# Side-chain edits to a minibinder against acyl-coenzyme A thioesterase 13

The binder covered a surface of acyl-coenzyme A thioesterase 13 from Cucujiformia formed by the target's N-terminal tail and first helix, the edge of a strand, and a later helix with its following loop. All structures and binding effects described here were computed, and experiments might show otherwise.

Target sequence, possibly a single domain: MSFGRTASQLNNYVKATKAFEKVLEKVTIISLEDGNCTAEMKVSKEHTNPLGGLHGGFSATLVDSISSFALVSHKNGAIPSVSVDIHITYLKGAKLDDEITIDARTIKTGKSLAFLEVLIKNKSTGELLVKGNHTKFFMHNI

Starting binder, 72 residues: NRIRERRALRYSRQLARQAERAIREKDKAKAGYTVFFFESYVNAQDDLPRRTRRRMRRLYEEAADKVEAAFQ

The two are predicted to dock like this:
Amino acid sequence: MSFGRTASQLNNYVKATKAFEKVLEKVTIISLEDGNCTAEMKVSKEHTNPLGGLHGGFSATLVDSISSFALVSHKNGAIPSVSVDIHITYLKGAKLDDEITIDARTIKTGKSLAFLEVLIKNKSTGELLVKGNHTKFFMHNI
Amino acid sequence: NRIRERRALRYSRQLARQAERAIREKDKAKAGYTVFFFESYVNAQDDLPRRTRRRMRRLYEEAADKVEAAFQ
């Protein structure tokens, strides 16, 4: 039996893992293909900061993890890699019970580097909440 | 080119061992992710000689079968 590059494998992972990605257990991976990953979630209490808005660190985790999943699905991206930088622009907040989409794309892969972009939007209005850029370094010498 | 083949087979064996460790630890999530990554890795090696690609795919398929059997 083959464990293909399907959204269901990643959904099973985030729901069952005891690793750091456990914080993504309420994220649903909608599609995963060709270096792109689309996910959705409803903002729950554990995702909020003390003032009740979507936590900036949790948003950064979405950028980090969802773009990393996207990269593994790219034909040139299934190589162990580490982050070089993550740049987050916080444009607008989200609140408890808001539904958000997370759209990660592999912009370019070179021999040593991969460049990823993530857009987090309000699902109902389409309004851009967070823009992330993620640069990863391929560890060819493992 | 020979160096790349040796690295690819070595890493494939490491991924197979990682899957086996996850089974021993009863860590279904780690096992599943390892198999997902392993398949992606094998599929990405389309520029290696056919014999090497077949060896890597066999290692992947054995690991995937073990994970499936362990966690049905």

The binder presented mainly its second helix, with Y33, F36 and F37 along a largely nonpolar stretch running from target Y13 past L10 and V72 to P80. Each design was made from, and compared with, the current lead, initially the starting binder.

## 1. S40->D

Binder S40, in helix 2, lay against target V72. With S40->D, predicted affinity was far lower, and the edit was dropped. The binder could no longer be placed reliably, perhaps because a carboxylate is costly to strip of water beside a nonpolar valine.

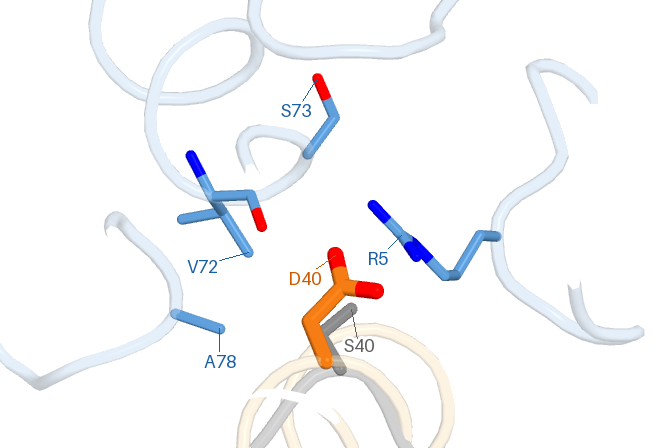
S40->D near target V72 and S73, with the old side chain gray, the new one orange and target residues blue. Only one of the repeated predictions is pictured each time, with dashes for its possible hydrogen bonds; the text counts only contacts that most of the models share.

## 2. F37->M

Binder F37, in helix 2, rested on target V72, A78, I79 and P80. In the presence of F37->M, modelled binding appeared unaffected, and the lead stood. Methionine kept only V72 and I79, but binder Y41 reached target A78 and binder E39 hydrogen-bonded to target T6, possibly compensating.

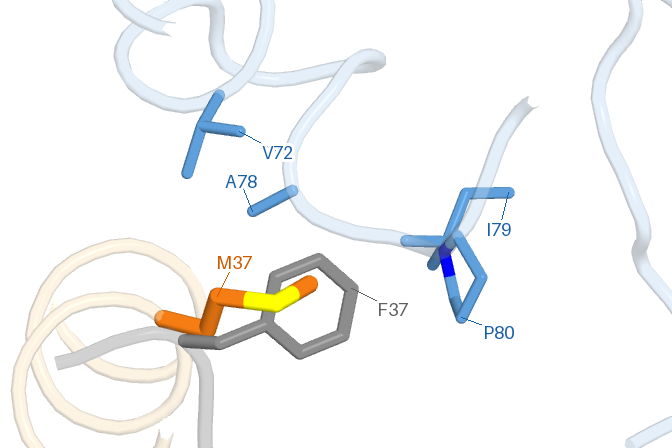
F37->M beside target V72, A78, I79 and P80.

## 3. A29->G

Binder A29, early in helix 2, sat against target Y13, A16 and T17. When A29->G was introduced, predicted binding improved, and this design became the current lead. Glycine only grazed those residues. Binder K28 and E39 gained contact with target A16 and T6, respectively, while binder Y11 left target P80. Removing the methyl group probably let the helix settle more comfortably.

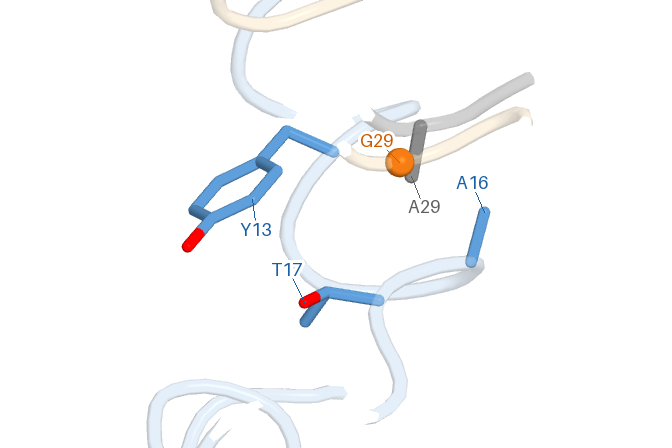
A29->G opposite target Y13, A16 and T17.

## 4. F36->Y

Binder F36, midway along helix 2, nestled among target T6, L10, L32 and V72. The computed outcome for F36->Y was a loss, so phenylalanine stayed. Tyrosine lost the T6 contact, binder Y33 left target F69, and binder E39 lost its hydrogen bond to the target G4 backbone. This mostly nonpolar pocket apparently accommodated a hydroxyl poorly.

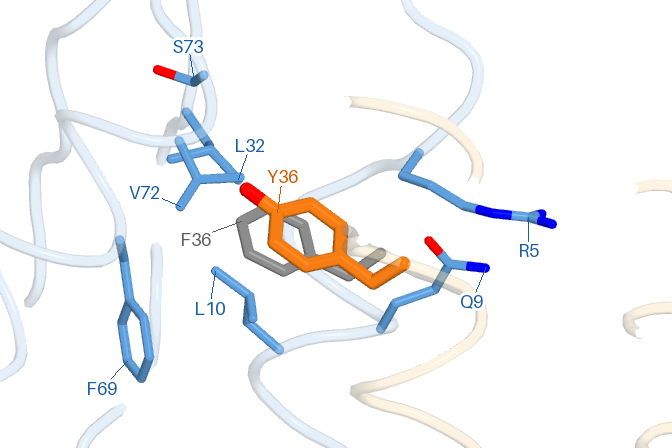
F36->Y among target L10, L32, F69 and V72.

## 5. E61->Y

Binder E61, in helix 3, only brushed target F3. The E61->Y change was predicted to be neutral and was not kept. Tyrosine settled against F3 and binder E39 hydrogen-bonded to target T6, but binder Y33 lost target L10, so gains and losses may have cancelled.

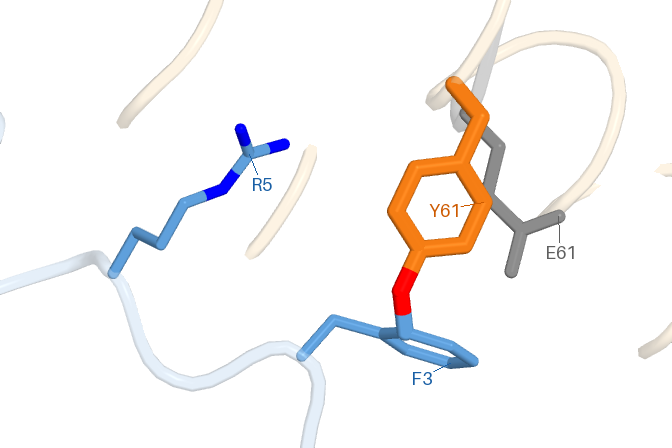
E61->Y near target F3 and R5.

## 6. F36->M

This design replaced the binder ring lodged among target T6, L10, L32 and V72. Predicted affinity with F36->M fell far below that of the current lead, which stood. No dependable binding arrangement emerged. Methionine is nonpolar but flexible, suggesting that the pocket also required the shape of a flat, rigid ring.

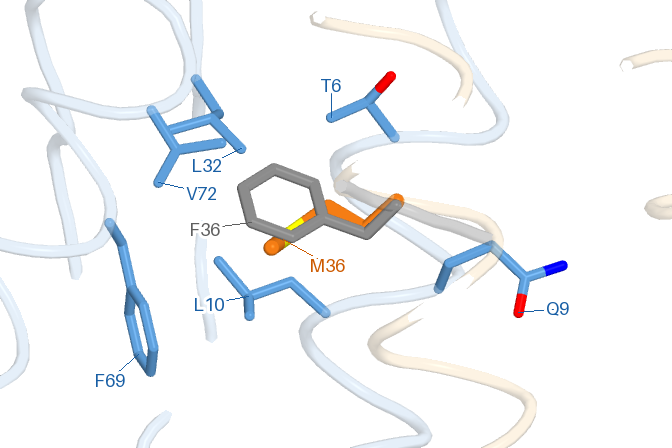
F36->M among target T6, L10, L32 and V72.

## 7. E39->Y

Binder E39, in helix 2, touched target T6 and hydrogen-bonded to the target G4 backbone. With E39->Y, modelled binding appeared unchanged, and glutamate was retained. Tyrosine kept the T6 contact and both touched and hydrogen-bonded to target S2. The binder F36 backbone bonded to target Q9, while binder Y33 lost target L10. The target's tail seemed to accept either hydrogen-bonding partner.

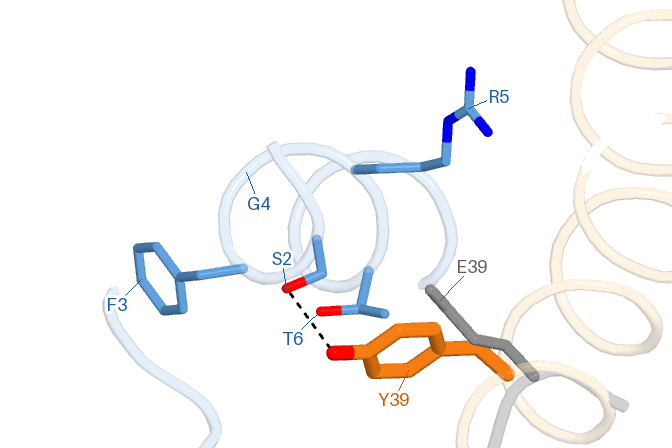
E39->Y beside target S2, G4 and T6.

## 8. Y60->E

Binder Y60, in helix 3, made glancing contact with target S2 and F3. When Y60->E was introduced, predicted binding held steady, and the lead was unchanged. Glutamate made no lasting contact. Binder Y11 and F36 picked up target P80 and Q9, respectively, and binder E39 lost its bond to target G4. The ring evidently contributed little at this stage.

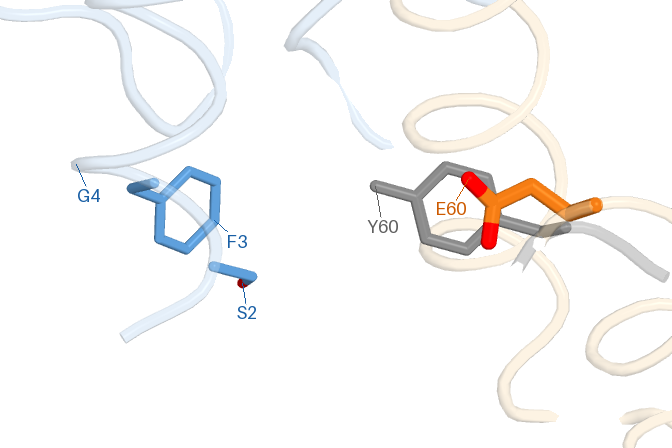
Y60->E near target S2, F3 and G4.

## 9. F36->M + S40->D

Binder F36 filled the pocket around target L10 and L32, and binder S40, one turn along, shared target V72 with it. The predicted outcome for F36->M + S40->D was a large loss, and both were discarded. The complex could not be modelled with confidence, as with each edit alone, so neither rescued the other.

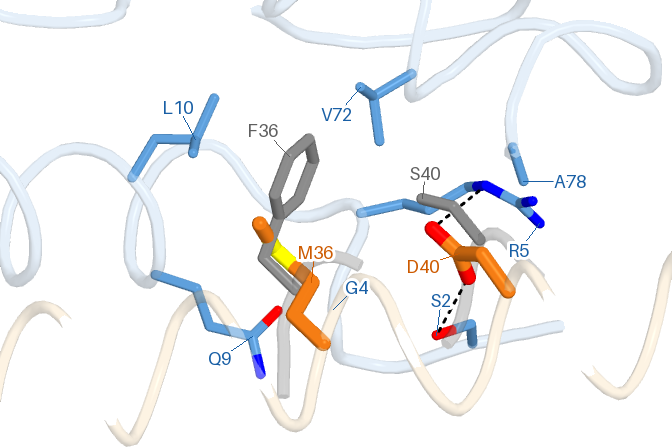
F36->M + S40->D near target Q9, L10 and V72.

## 10. N43->K

Binder N43, late in helix 2, had no consistent contact with the target. The N43->K change helped predicted binding and was carried forward. Lysine lay against target F3, as now did binder V42. Its long hydrocarbon stem plausibly covered the ring while leaving the charged tip near water.

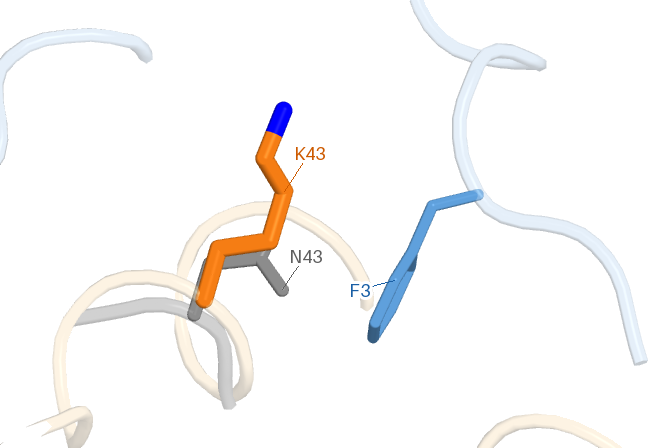
N43->K beside target F3.

## 11. Q14->D + S40->N

Binder Q14, in helix 1, had no regular target partner, while binder S40 touched target V72. Predicted affinity with Q14->D + S40->N was higher, and both edits entered the current lead. D14 remained unengaged and N40 kept the V72 contact. The contacts did not explain the gain, and neither edit was tried alone. Asparagine's tolerance at position 40 did suggest that aspartate's problem had been charge rather than size.

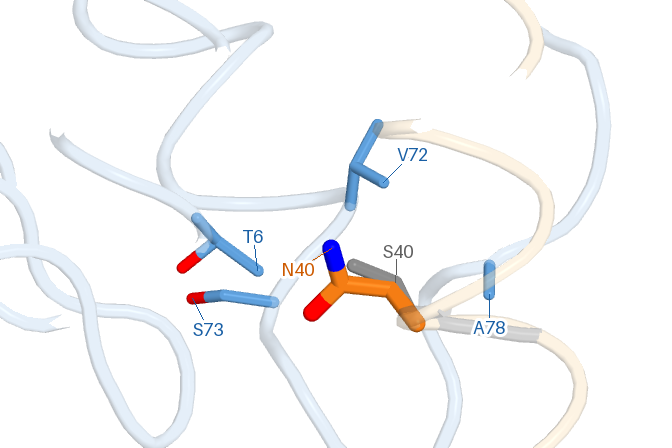
S40->N near target T6, V72, S73 and A78.

## 12. G29->I

Binder G29 skimmed target Y13, A16 and T17. In the presence of G29->I, modelled binding appeared greatly diminished, so glycine remained. No trustworthy placement of the binder was found. The order of glycine, then alanine, then isoleucine suggested that the helices approached too closely here for a branched side chain.

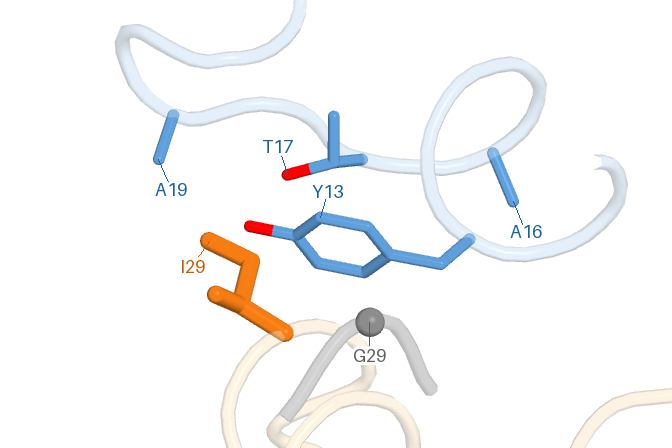
G29->I opposite target Y13, A16 and T17.

## 13. Y11->F

Binder Y11, in helix 1, was again touching target P80. When Y11->F was introduced, predicted binding declined, and the edit was set aside. Phenylalanine met target I142 instead. Binder E39 exchanged its hydrogen bond to target Q9 for one to T6, and binder K28 and A64 reached target N12 and R5, respectively. The hydroxyl may have helped position the ring, but these shifts gave no clear explanation.

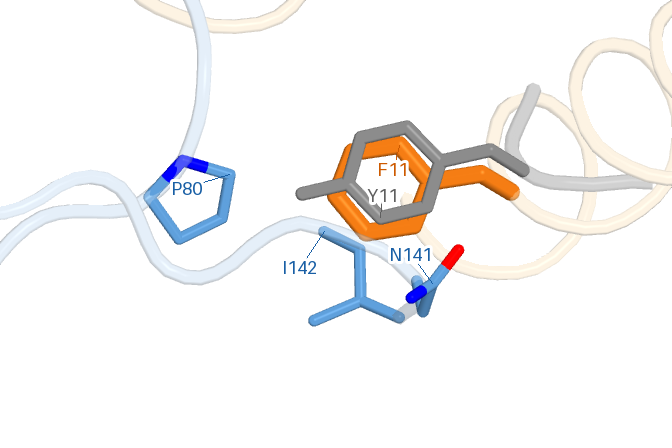
Y11->F near target P80, N141 and I142.

## 14. F36->R + E39->Y

Binder F36 occupied its pocket around target L10, while binder E39 touched target T6 and hydrogen-bonded to target Q9. The computed outcome for F36->R + E39->Y was a heavy loss, and the lead stood. No reliable complex was obtained. Since E39->Y alone had been neutral in an earlier lead, a charge in the nonpolar pocket was the likelier cause, although arginine was not tried alone.

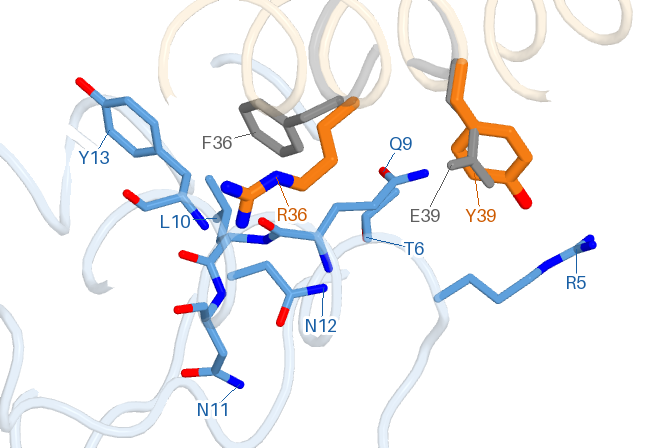
F36->R + E39->Y, overlaid on the earlier design's pose, near target T6, Q9 and L10.

## 15. G32->Y

Binder G32, one turn before F36, made no persistent target contact. The G32->Y change greatly helped predicted binding, giving a new current lead. Tyrosine spread across target Q9, N12 and Y13, probably filling space that glycine had left empty. The binder F36 backbone took over from E39 in hydrogen-bonding to target Q9. Binder E39 bonded to the backbone of target R5, and binder D65 formed a salt bridge with its side chain, although binder Y33 lost target F69.

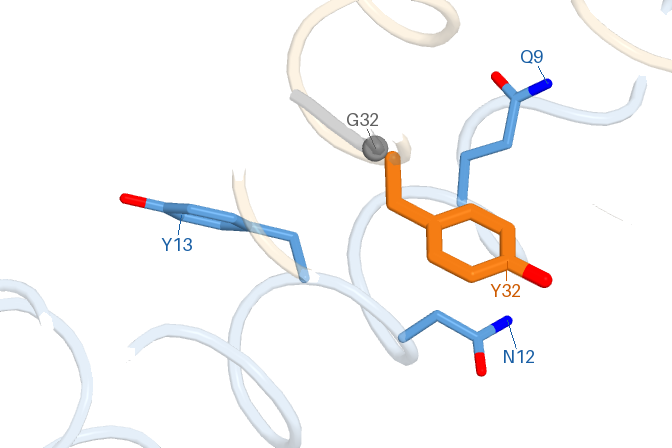
G32->Y facing target Q9, N12 and Y13.

## 16. Y32->F

Binder Y32 lay across target Q9, N12 and Y13. Predicted affinity with Y32->F was similar, and tyrosine was kept. Phenylalanine covered the same residues, and binder R57 reached target S2. The benefit at this position therefore seemed to come from the ring rather than the hydroxyl.

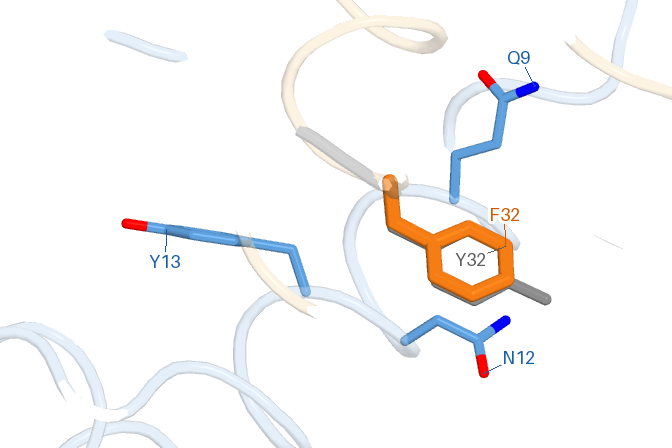
Y32->F facing target Q9, N12 and Y13.

## 17. Y41->R

Binder Y41, in helix 2, was in marginal contact with target A78. With Y41->R, modelled binding appeared unaffected, and the edit was not adopted. Arginine leaned on A78 and hydrogen-bonded to its backbone, but a bond at the rim, competing with water, may have been worth little.

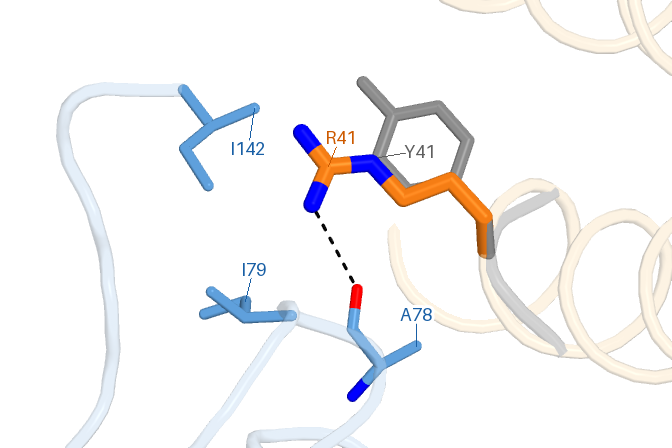
Y41->R near target A78, I79 and I142.

## The best design and what the target favored

Design 15 was the best overall, carrying Q14->D + A29->G + G32->Y + S40->N + N43->K. It was predicted to bind far better than the starting binder, with a confidently modelled interface.

Its sequence: NRIRERRALRYSRDLARQAERAIREKDKGKAYYTVFFFENYVKAQDDLPRRTRRRMRRLYEEAADKVEAAFQ

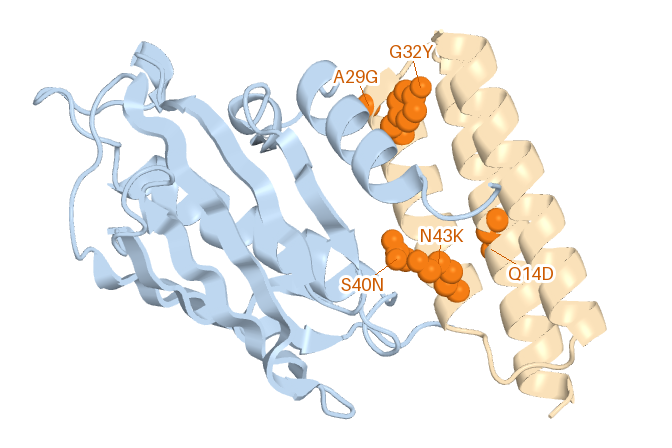
The whole final complex, with the target pale blue, the binder pale orange and side chains that differ from the start as orange spheres.

The predictions favored an interface carried by binder helix 2. Position 36 called for phenylalanine, seated among target T6, L10, L32, F69 and V72, and position 32 for an aromatic ring across target Q9, N12 and Y13. Position 29 did best with glycine. Position 37 accepted either phenylalanine or methionine against target V72 and I79, and position 40 suited a small, uncharged polar side chain.

Toward the edge, lysine was preferred to asparagine at binder position 43, beside target F3, and tyrosine to phenylalanine at position 11. The best design also had salt bridges from binder D65 and E68 to target R5 and from binder D46 to target K75, although these binder residues were never edited. The single substitutions tried at binder positions 39, 41, 60 and 61 made little difference.

Above all, the predictions argued against bulk at binder position 29, negative charge at position 40, and polar or flexible replacements for the ring at position 36.